# Reading a minibinder interface on a DUF192 protein

The binder covered a mixed surface on a DUF192 domain-containing protein from Gammaproteobacteria: an arginine-bearing helix, strands carrying aromatic side chains, and loops with exposed hydrophobic residues.

Target: MNFLCYIKTKALLGVVLWSVLLSTGCDARELVTVEVGGIPVSVEVASDPDARRIGLMSRRHLDADKGMLFVFPRQEIKAIWMRDTLIPLDVGFFDMKGMLVNYLSMEPRTETLHFSVAPAIYALEMNQGWYEANGIEPGMRLELPYAIQGR

Starting minibinder, 94 residues: MEETVFKVVRKTIGGKKYIIGVGFIVVDGKVFVQSVNIVPEDEKHHGDFEPDDEDLLEAKDEVFEIIEDEVEEKGLTVEEAVDRAVELLEEKLQ

This is the structural model for those sequences.
Amino acid sequence: MNFLCYIKTKALLGVVLWSVLLSTGCDARELVTVEVGGIPVSVEVASDPDARRIGLMSRRHLDADKGMLFVFPRQEIKAIWMRDTLIPLDVGFFDMKGMLVNYLSMEPRTETLHFSVAPAIYALEMNQGWYEANGIEPGMRLELPYAIQGR
Amino acid sequence: MEETVFKVVRKTIGGKKYIIGVGFIVVDGKVFVQSVNIVPEDEKHHGDFEPDDEDLLEAKDEVFEIIEDEVEEKGLTVEEAVDRAVELLEEKLQ
Repeated sequence: MNFLCYIKTKALLGVVLWSVLLSTGCDARELVTVEVGGIPVSVEVASDPDARRIGLMSRRHLDADKGMLFVFPRQEIKAIWMRDTLIPLDVGFFDMKGMLVNYLSMEPRTETLHFSVAPAIYALEMNQGWYEANGIEPGMRLELPYAIQGR
Repeated sequence: MEETVFKVVRKTIGGKKYIIGVGFIVVDGKVFVQSVNIVPEDEKHHGDFEPDDEDLLEAKDEVFEIIEDEVEEKGLTVEEAVDRAVELLEEKLQ
């Protein structure tokens, strides 16, 4: 199956913008620009059970400004692990209002469960060190360009 | 004082290996069940500690409702709630 990868962006007054990415020759994930504490990051979105189970486990490299946003169907205490993941990551958990609850550093190929300290509905994975390097602290806000519903 | 507690149990059910996780919030010594999850141990997993199999999703949701009620009615400890959740999952998945 061949896909063309491009972003179509329209700036309309009062309209939420969204993008559909199509790749050619390989599976390319849709990239969405989100903001954390006003800092833009480009993320792949994992909003269904299979995408969340896979996560970033096949990656040997993640660009400094790229990550993955996990979107869950319900706000609950969340647990994330790195059993089959090859690169070191940080994870930030965000509540339904987009407020950062906590973030944690995670080591590759470990079975340590990493928990949100309060109910969360989003998890954002970035290269390890990203949260500290950008001065991101609990209470700072994740902002999405449009509503994304977890399944 | 509020504390988050997460317990993990490995179990073979019906010849298949699973990892079961039960999450709690404890407020001033009172236990509230927050999650029940189960994943196959032999599947590759990176991200969410939640099953993507529909039968597992149904089983864990049913067990969660039962455990939530029993903890409230009987005042179960974390350990008792975990043991009960495992027992119920064994019944549903064998």

The binder's sheet lay against target I77, A79, W81 and F115, while a long binder loop reached target R52, R53, T85 and E125. All structures and binding changes here were computed, not observed. Each mutant was built on, and compared with, the working design, the best one up to that point.

## The long loop

Incorporating H45D/H46F/G47M was predicted to reduce affinity sharply. Binder H45 had rested on target R53 and W81, H46 had hydrogen-bonded to target T85 and E125, and G47 had paired backbones with target R53. The mutant could not be placed reliably. Lost hydrogen bonds or crowding were plausible causes, but no single substitution could be blamed.

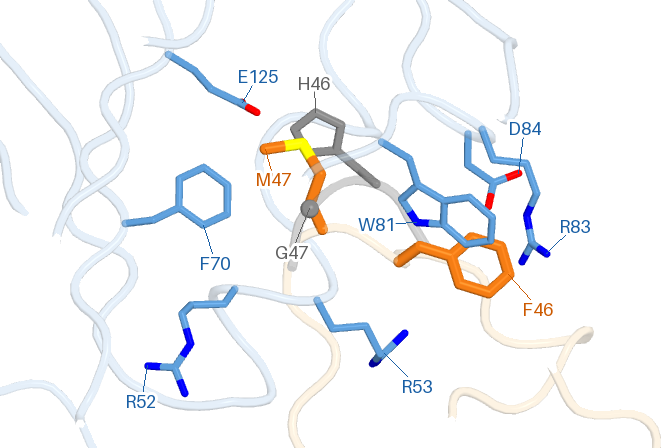
H46F and G47M laid onto the earlier pose near target R53, W81 and E125, with old side chains gray, new ones orange and target residues blue. Each close-up shows one of several predicted models, with close polar atoms joined by dashes; the discussion ignores those that don't recur across predictions.

The computed outcome of H46A was a gain in binding. Alanine gave up the histidine's side-chain hydrogen bonds but kept the backbone pairing with target R53, and binder V39 and F49 picked up target W81. The smaller residue perhaps let the loop settle differently. This became the working design.

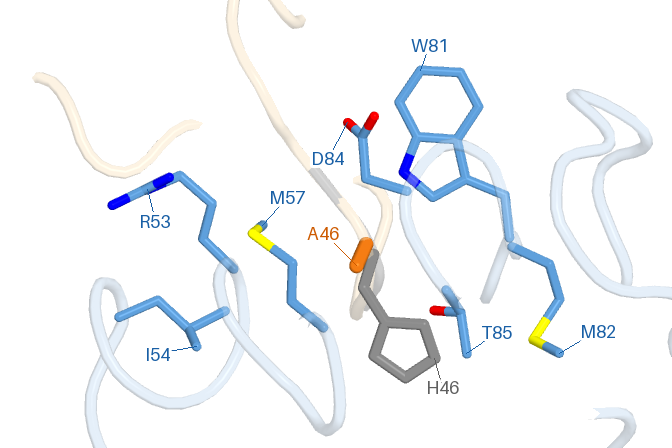
H46A beside target R53, M57, D84 and T85.

## The face of the sheet

Modelling G21Y/P40L suggested unchanged binding. Where glycine had made no lasting contact, tyrosine lay against target I77, A79 and F115, while L40 lost the proline's glancing touch on target R83. The binder shifted and its R10 salt bridge to target E111 broke, so gains and losses may have cancelled. The working design stayed.

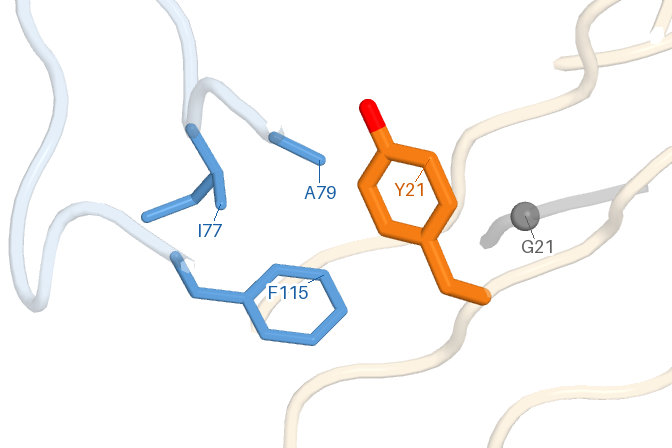
G21Y with target I77, A79 and F115.

Introducing G21Y alone was expected to lower affinity, and it was not kept. The ring still reached target A79 and F115, but binder F6, Q34 and V39 lost contact with target L113, I77 and W81, respectively. The added bulk apparently came at its neighbours' expense.

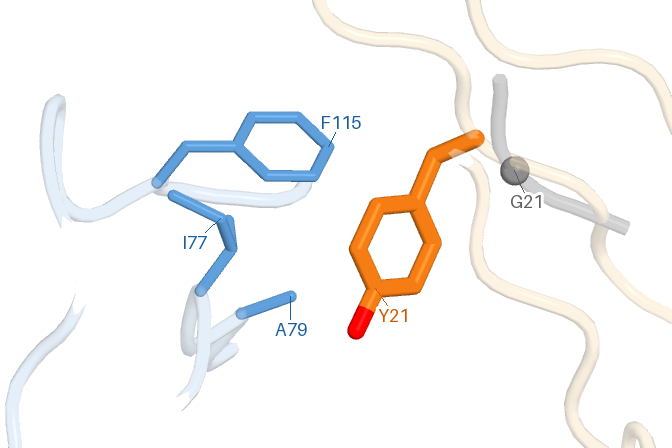
G21Y near target I77, A79 and F115, with the old binder laid onto the new pose.

For G21Y/S35T, the predicted result was stronger binding. Binder S35 had only grazed target E76 and I77, whereas threonine, with its extra methyl group, packed against I77. Y21 now hydrogen-bonded to that residue's backbone as well as covering target A79 and F115. Set against G21Y alone, S35T made the difference, probably by helping seat the ring. Both joined the working design.

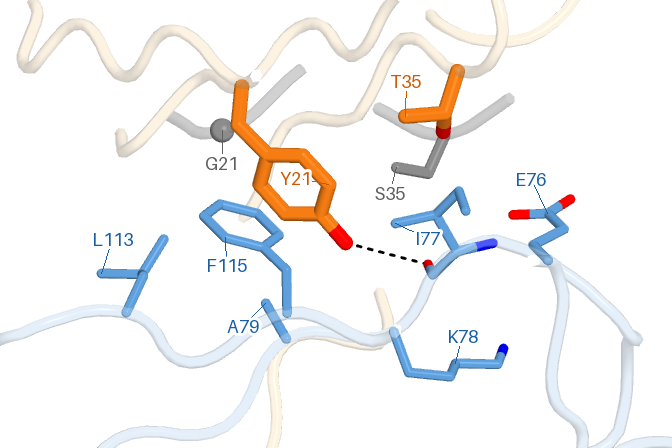
G21Y and S35T with target I77, A79, L113 and F115.

## The loop and its flanks

Evaluating K44I/G47F pointed to poorer binding in the model. Binder I44, like the lysine, only brushed the target. F47 packed against target I80, but the binder moved, losing the Y21 hydrogen bond and the Q34 contact with target I77. A ring may have been too large for the glycine's place. Neither was retained.

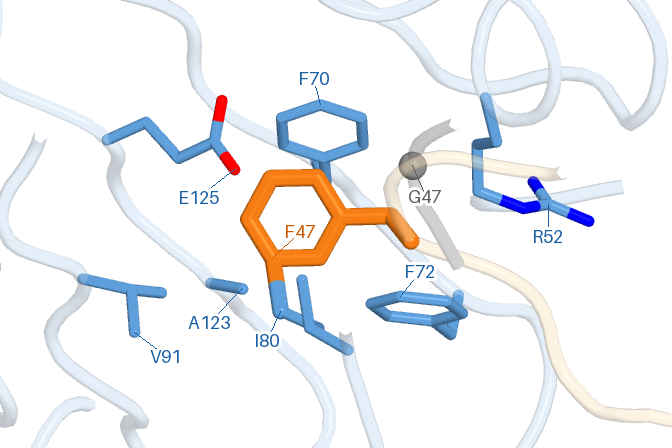
G47F among target R52, F70, F72, I80 and E125.

Incorporating T35D/H45Q/E50N cut predicted affinity steeply, leaving no dependable pose. Binder T35 had contacted target I77, H45 had lain against target R53 and W81, and E50 had formed a salt bridge with target K78. A charge beside isoleucine, a missing ring or the lost ion pair could each have contributed. The mutant was dropped.

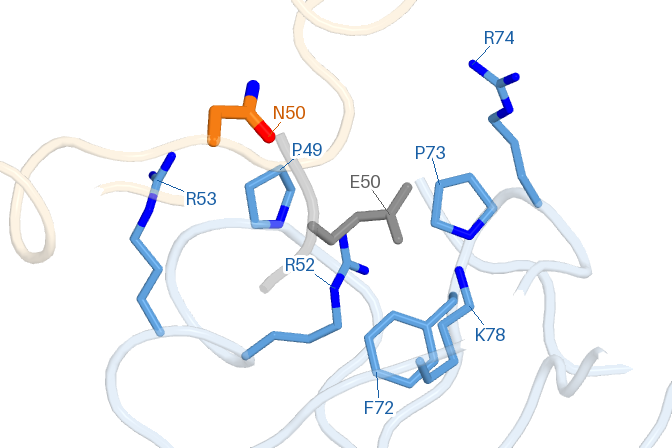
E50N laid onto the earlier pose near target F72, P73 and K78.

The outcome of V27N/K44M/A46H was a modelled gain in binding. Binder position 27 stayed off the interface. Unlike the loosely engaged lysine, M44 packed on target W81, a good partner for a flexible nonpolar chain, and its backbone bonded to target W81 and R83. The restored H46 reached target F70 and again hydrogen-bonded to T85 and E125. Since alanine had been preferred earlier, histidine's value probably depended on its surroundings, though its share was not isolated. All three were carried forward.

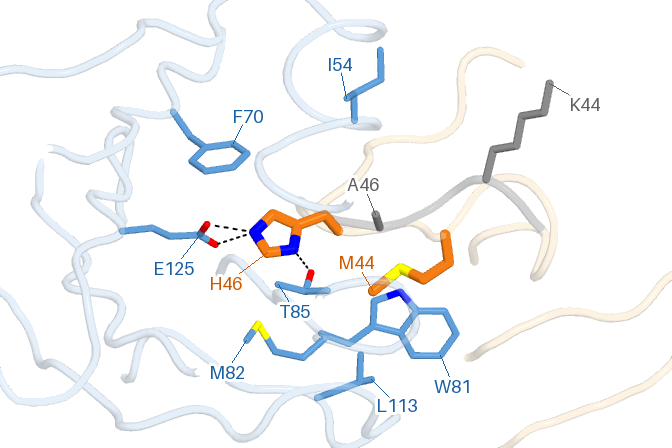
A46H and K44M with target F70, W81, T85 and E125.

## The outer strands and helix

Modelling V5I/K60R indicated essentially unchanged binding, so the working design stood. Neither valine nor isoleucine at binder position 5 engaged the target. K60 had skimmed target E76, while R60 sat near the like-charged target R74, possibly offsetting new contacts of binder F6 with target V117 and binder F49 with target I80.

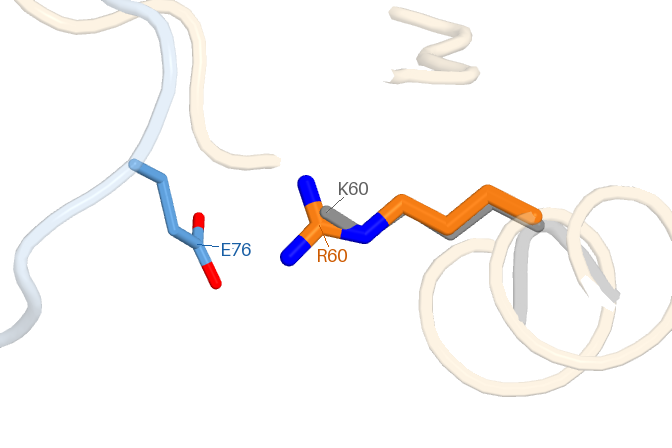
K60R near target E76.

Introducing F6W/R10P/F49Y was predicted to weaken binding greatly. Binder W6 kept the phenylalanine's contacts with target I77 and F115, but P10 lost the salt bridge to target E111, and Y49 left target R53. Proline also lacks the amide hydrogen used in strand pairing, so it may have disturbed the sheet. The set was discarded.

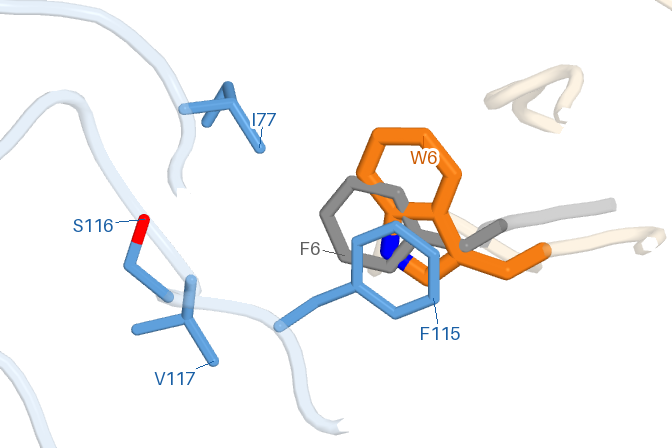
F6W with target I77, F115 and V117.

The computed effect of V36A was a loss of binding, and it was set aside. Neither residue held a contact with the target, so the effect was presumably indirect: binder T4 left target V117, Q34 left target I77, and M44 lost its backbone bond to target R83.

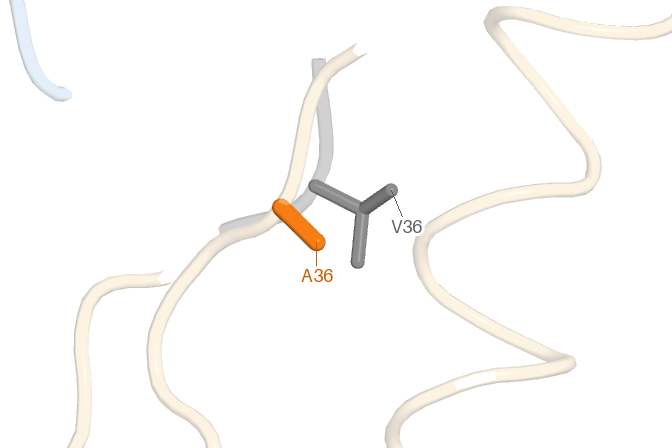
V36A, with no target residue near enough to draw.

Modelling V5I/V36A/K60R suggested better binding, although V5I/K60R had been neutral and V36A unfavourable. None of the new side chains steadily touched the target. Elsewhere, binder F6 gained target V117, Y21 gained target L113, and R10 bonded to the backbone of target E111. The sheet may have seated better, but the contacts did not explain why this took the combination. It became the working design.

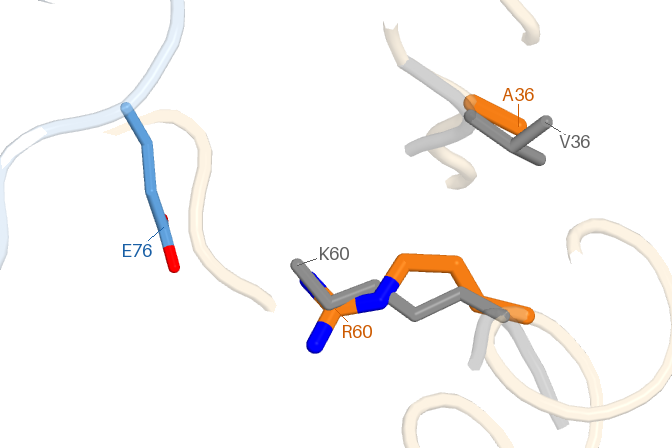
K60R and V36A, with target E76.

## The first strand and the loop's centre

Incorporating F6R/H46L/G47D was expected to reduce affinity severely. Binder R6 kept target F115 and bonded to the backbone of S116, but lost the hydrophobic I77 and V117. L46 could not reproduce histidine's hydrogen bonds to target T85 and E125. D47 bonded to T85 but lost glycine's backbone pairing with target R52 and put a negative charge beside E125, a likely repulsion. None was adopted.

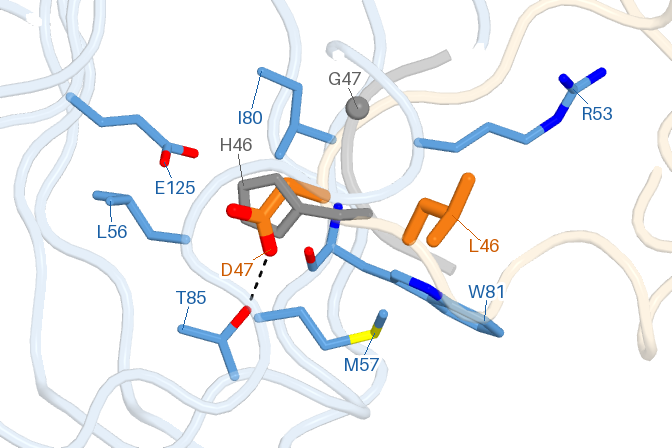
H46L and G47D among target R53, M57, W81, T85 and E125.

The predicted outcome of F6Y/H46A/D48N was a large loss of binding. Binder Y6 held only target F115, A46 lacked the bonds to target T85 and E125, and neutral N48 traded the salt bridge with target R52 for a hydrogen bond to K78. The pose shifted and the mutant was rejected. H46A had helped earlier, so either its context or its companions probably mattered.

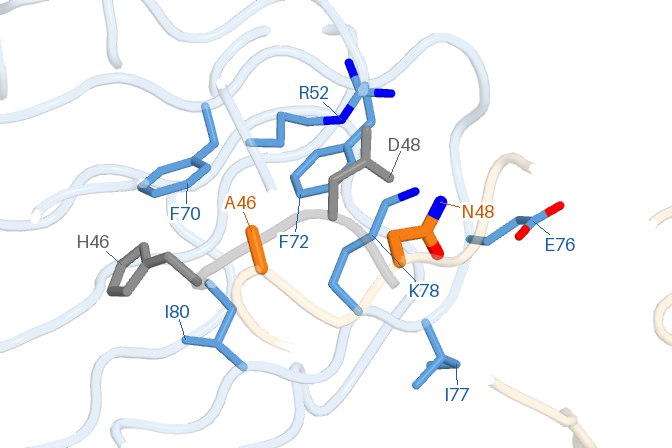
H46A and D48N near target R52, F70, F72 and K78, with the old binder laid onto the new pose.

Evaluating D48Q/F49L suggested far poorer binding in the model. Binder Q48 left target R52 for F72 and K78. L49 kept target W81 and L113 and paired backbones with A79, but lost the ring's packing on A79 and I80. Removing the charge, shrinking the hydrophobe, or both likely loosened the loop. Neither was kept.

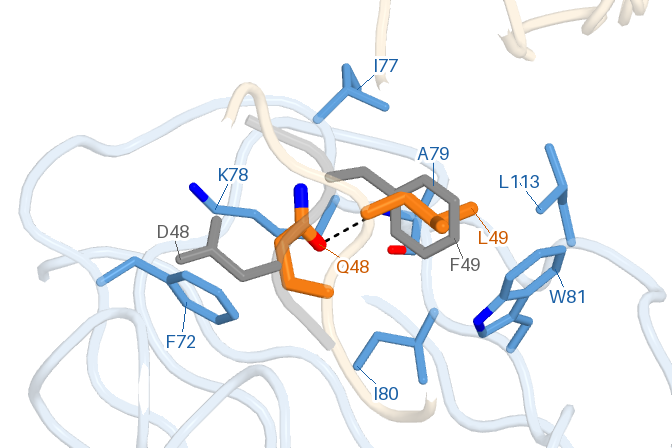
D48Q and F49L with target F72, K78, A79, W81 and L113.

Introducing F6M/E41K lowered predicted affinity. Binder K41 turned a like-charge approach to target E111 into a salt bridge, yet M6 lost target V117 and binder Y21 lost target A79. The ion pair apparently did not make up for thinner packing, and the working design was unchanged.

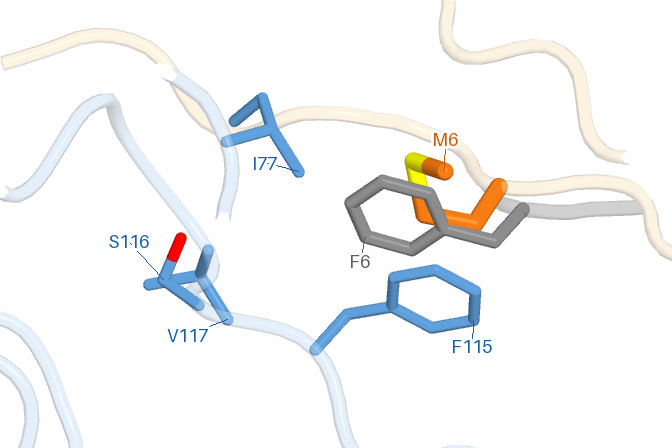
F6M with target I77, F115 and V117.

## The whole interface

The best design carried V5I/G21Y/V27N/S35T/V36A/K44M/K60R. It had a confidently modelled interface and was predicted to bind far better than the start.

Final sequence: MEETIFKVVRKTIGGKKYIIYVGFIVNDGKVFVQTANIVPEDEMHHGDFEPDDEDLLEARDEVFEIIEDEVEEKGLTVEEAVDRAVELLEEKLQ

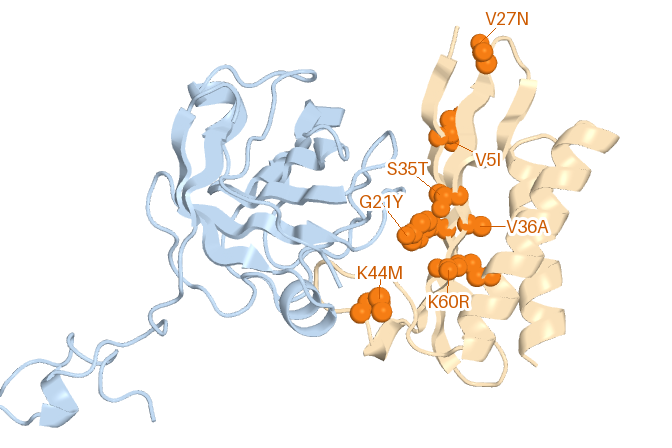
The final complex, with the target pale blue, the binder pale orange and side chains differing from the start as orange spheres.

The predictions favoured broad nonpolar cover of target I77, A79, L113, F115 and V117, supplied by binder F6 and by Y21 supported by T35. Around target W81 they favoured hydrophobic M44 and aromatic F49. The polar contacts of the best design came from binder H46 to target T85 and E125, acidic D48 and D52 to target R52 and R53, and basic R10 to target E111.

The predictions disfavoured mutants that replaced binder G47 or F6, neutralised D48, or put proline at position 10, though each of these came with other substitutions. Context mattered too: G21Y and V36A each hurt alone and helped in combination, and alanine at 46 was favoured only in the starting background.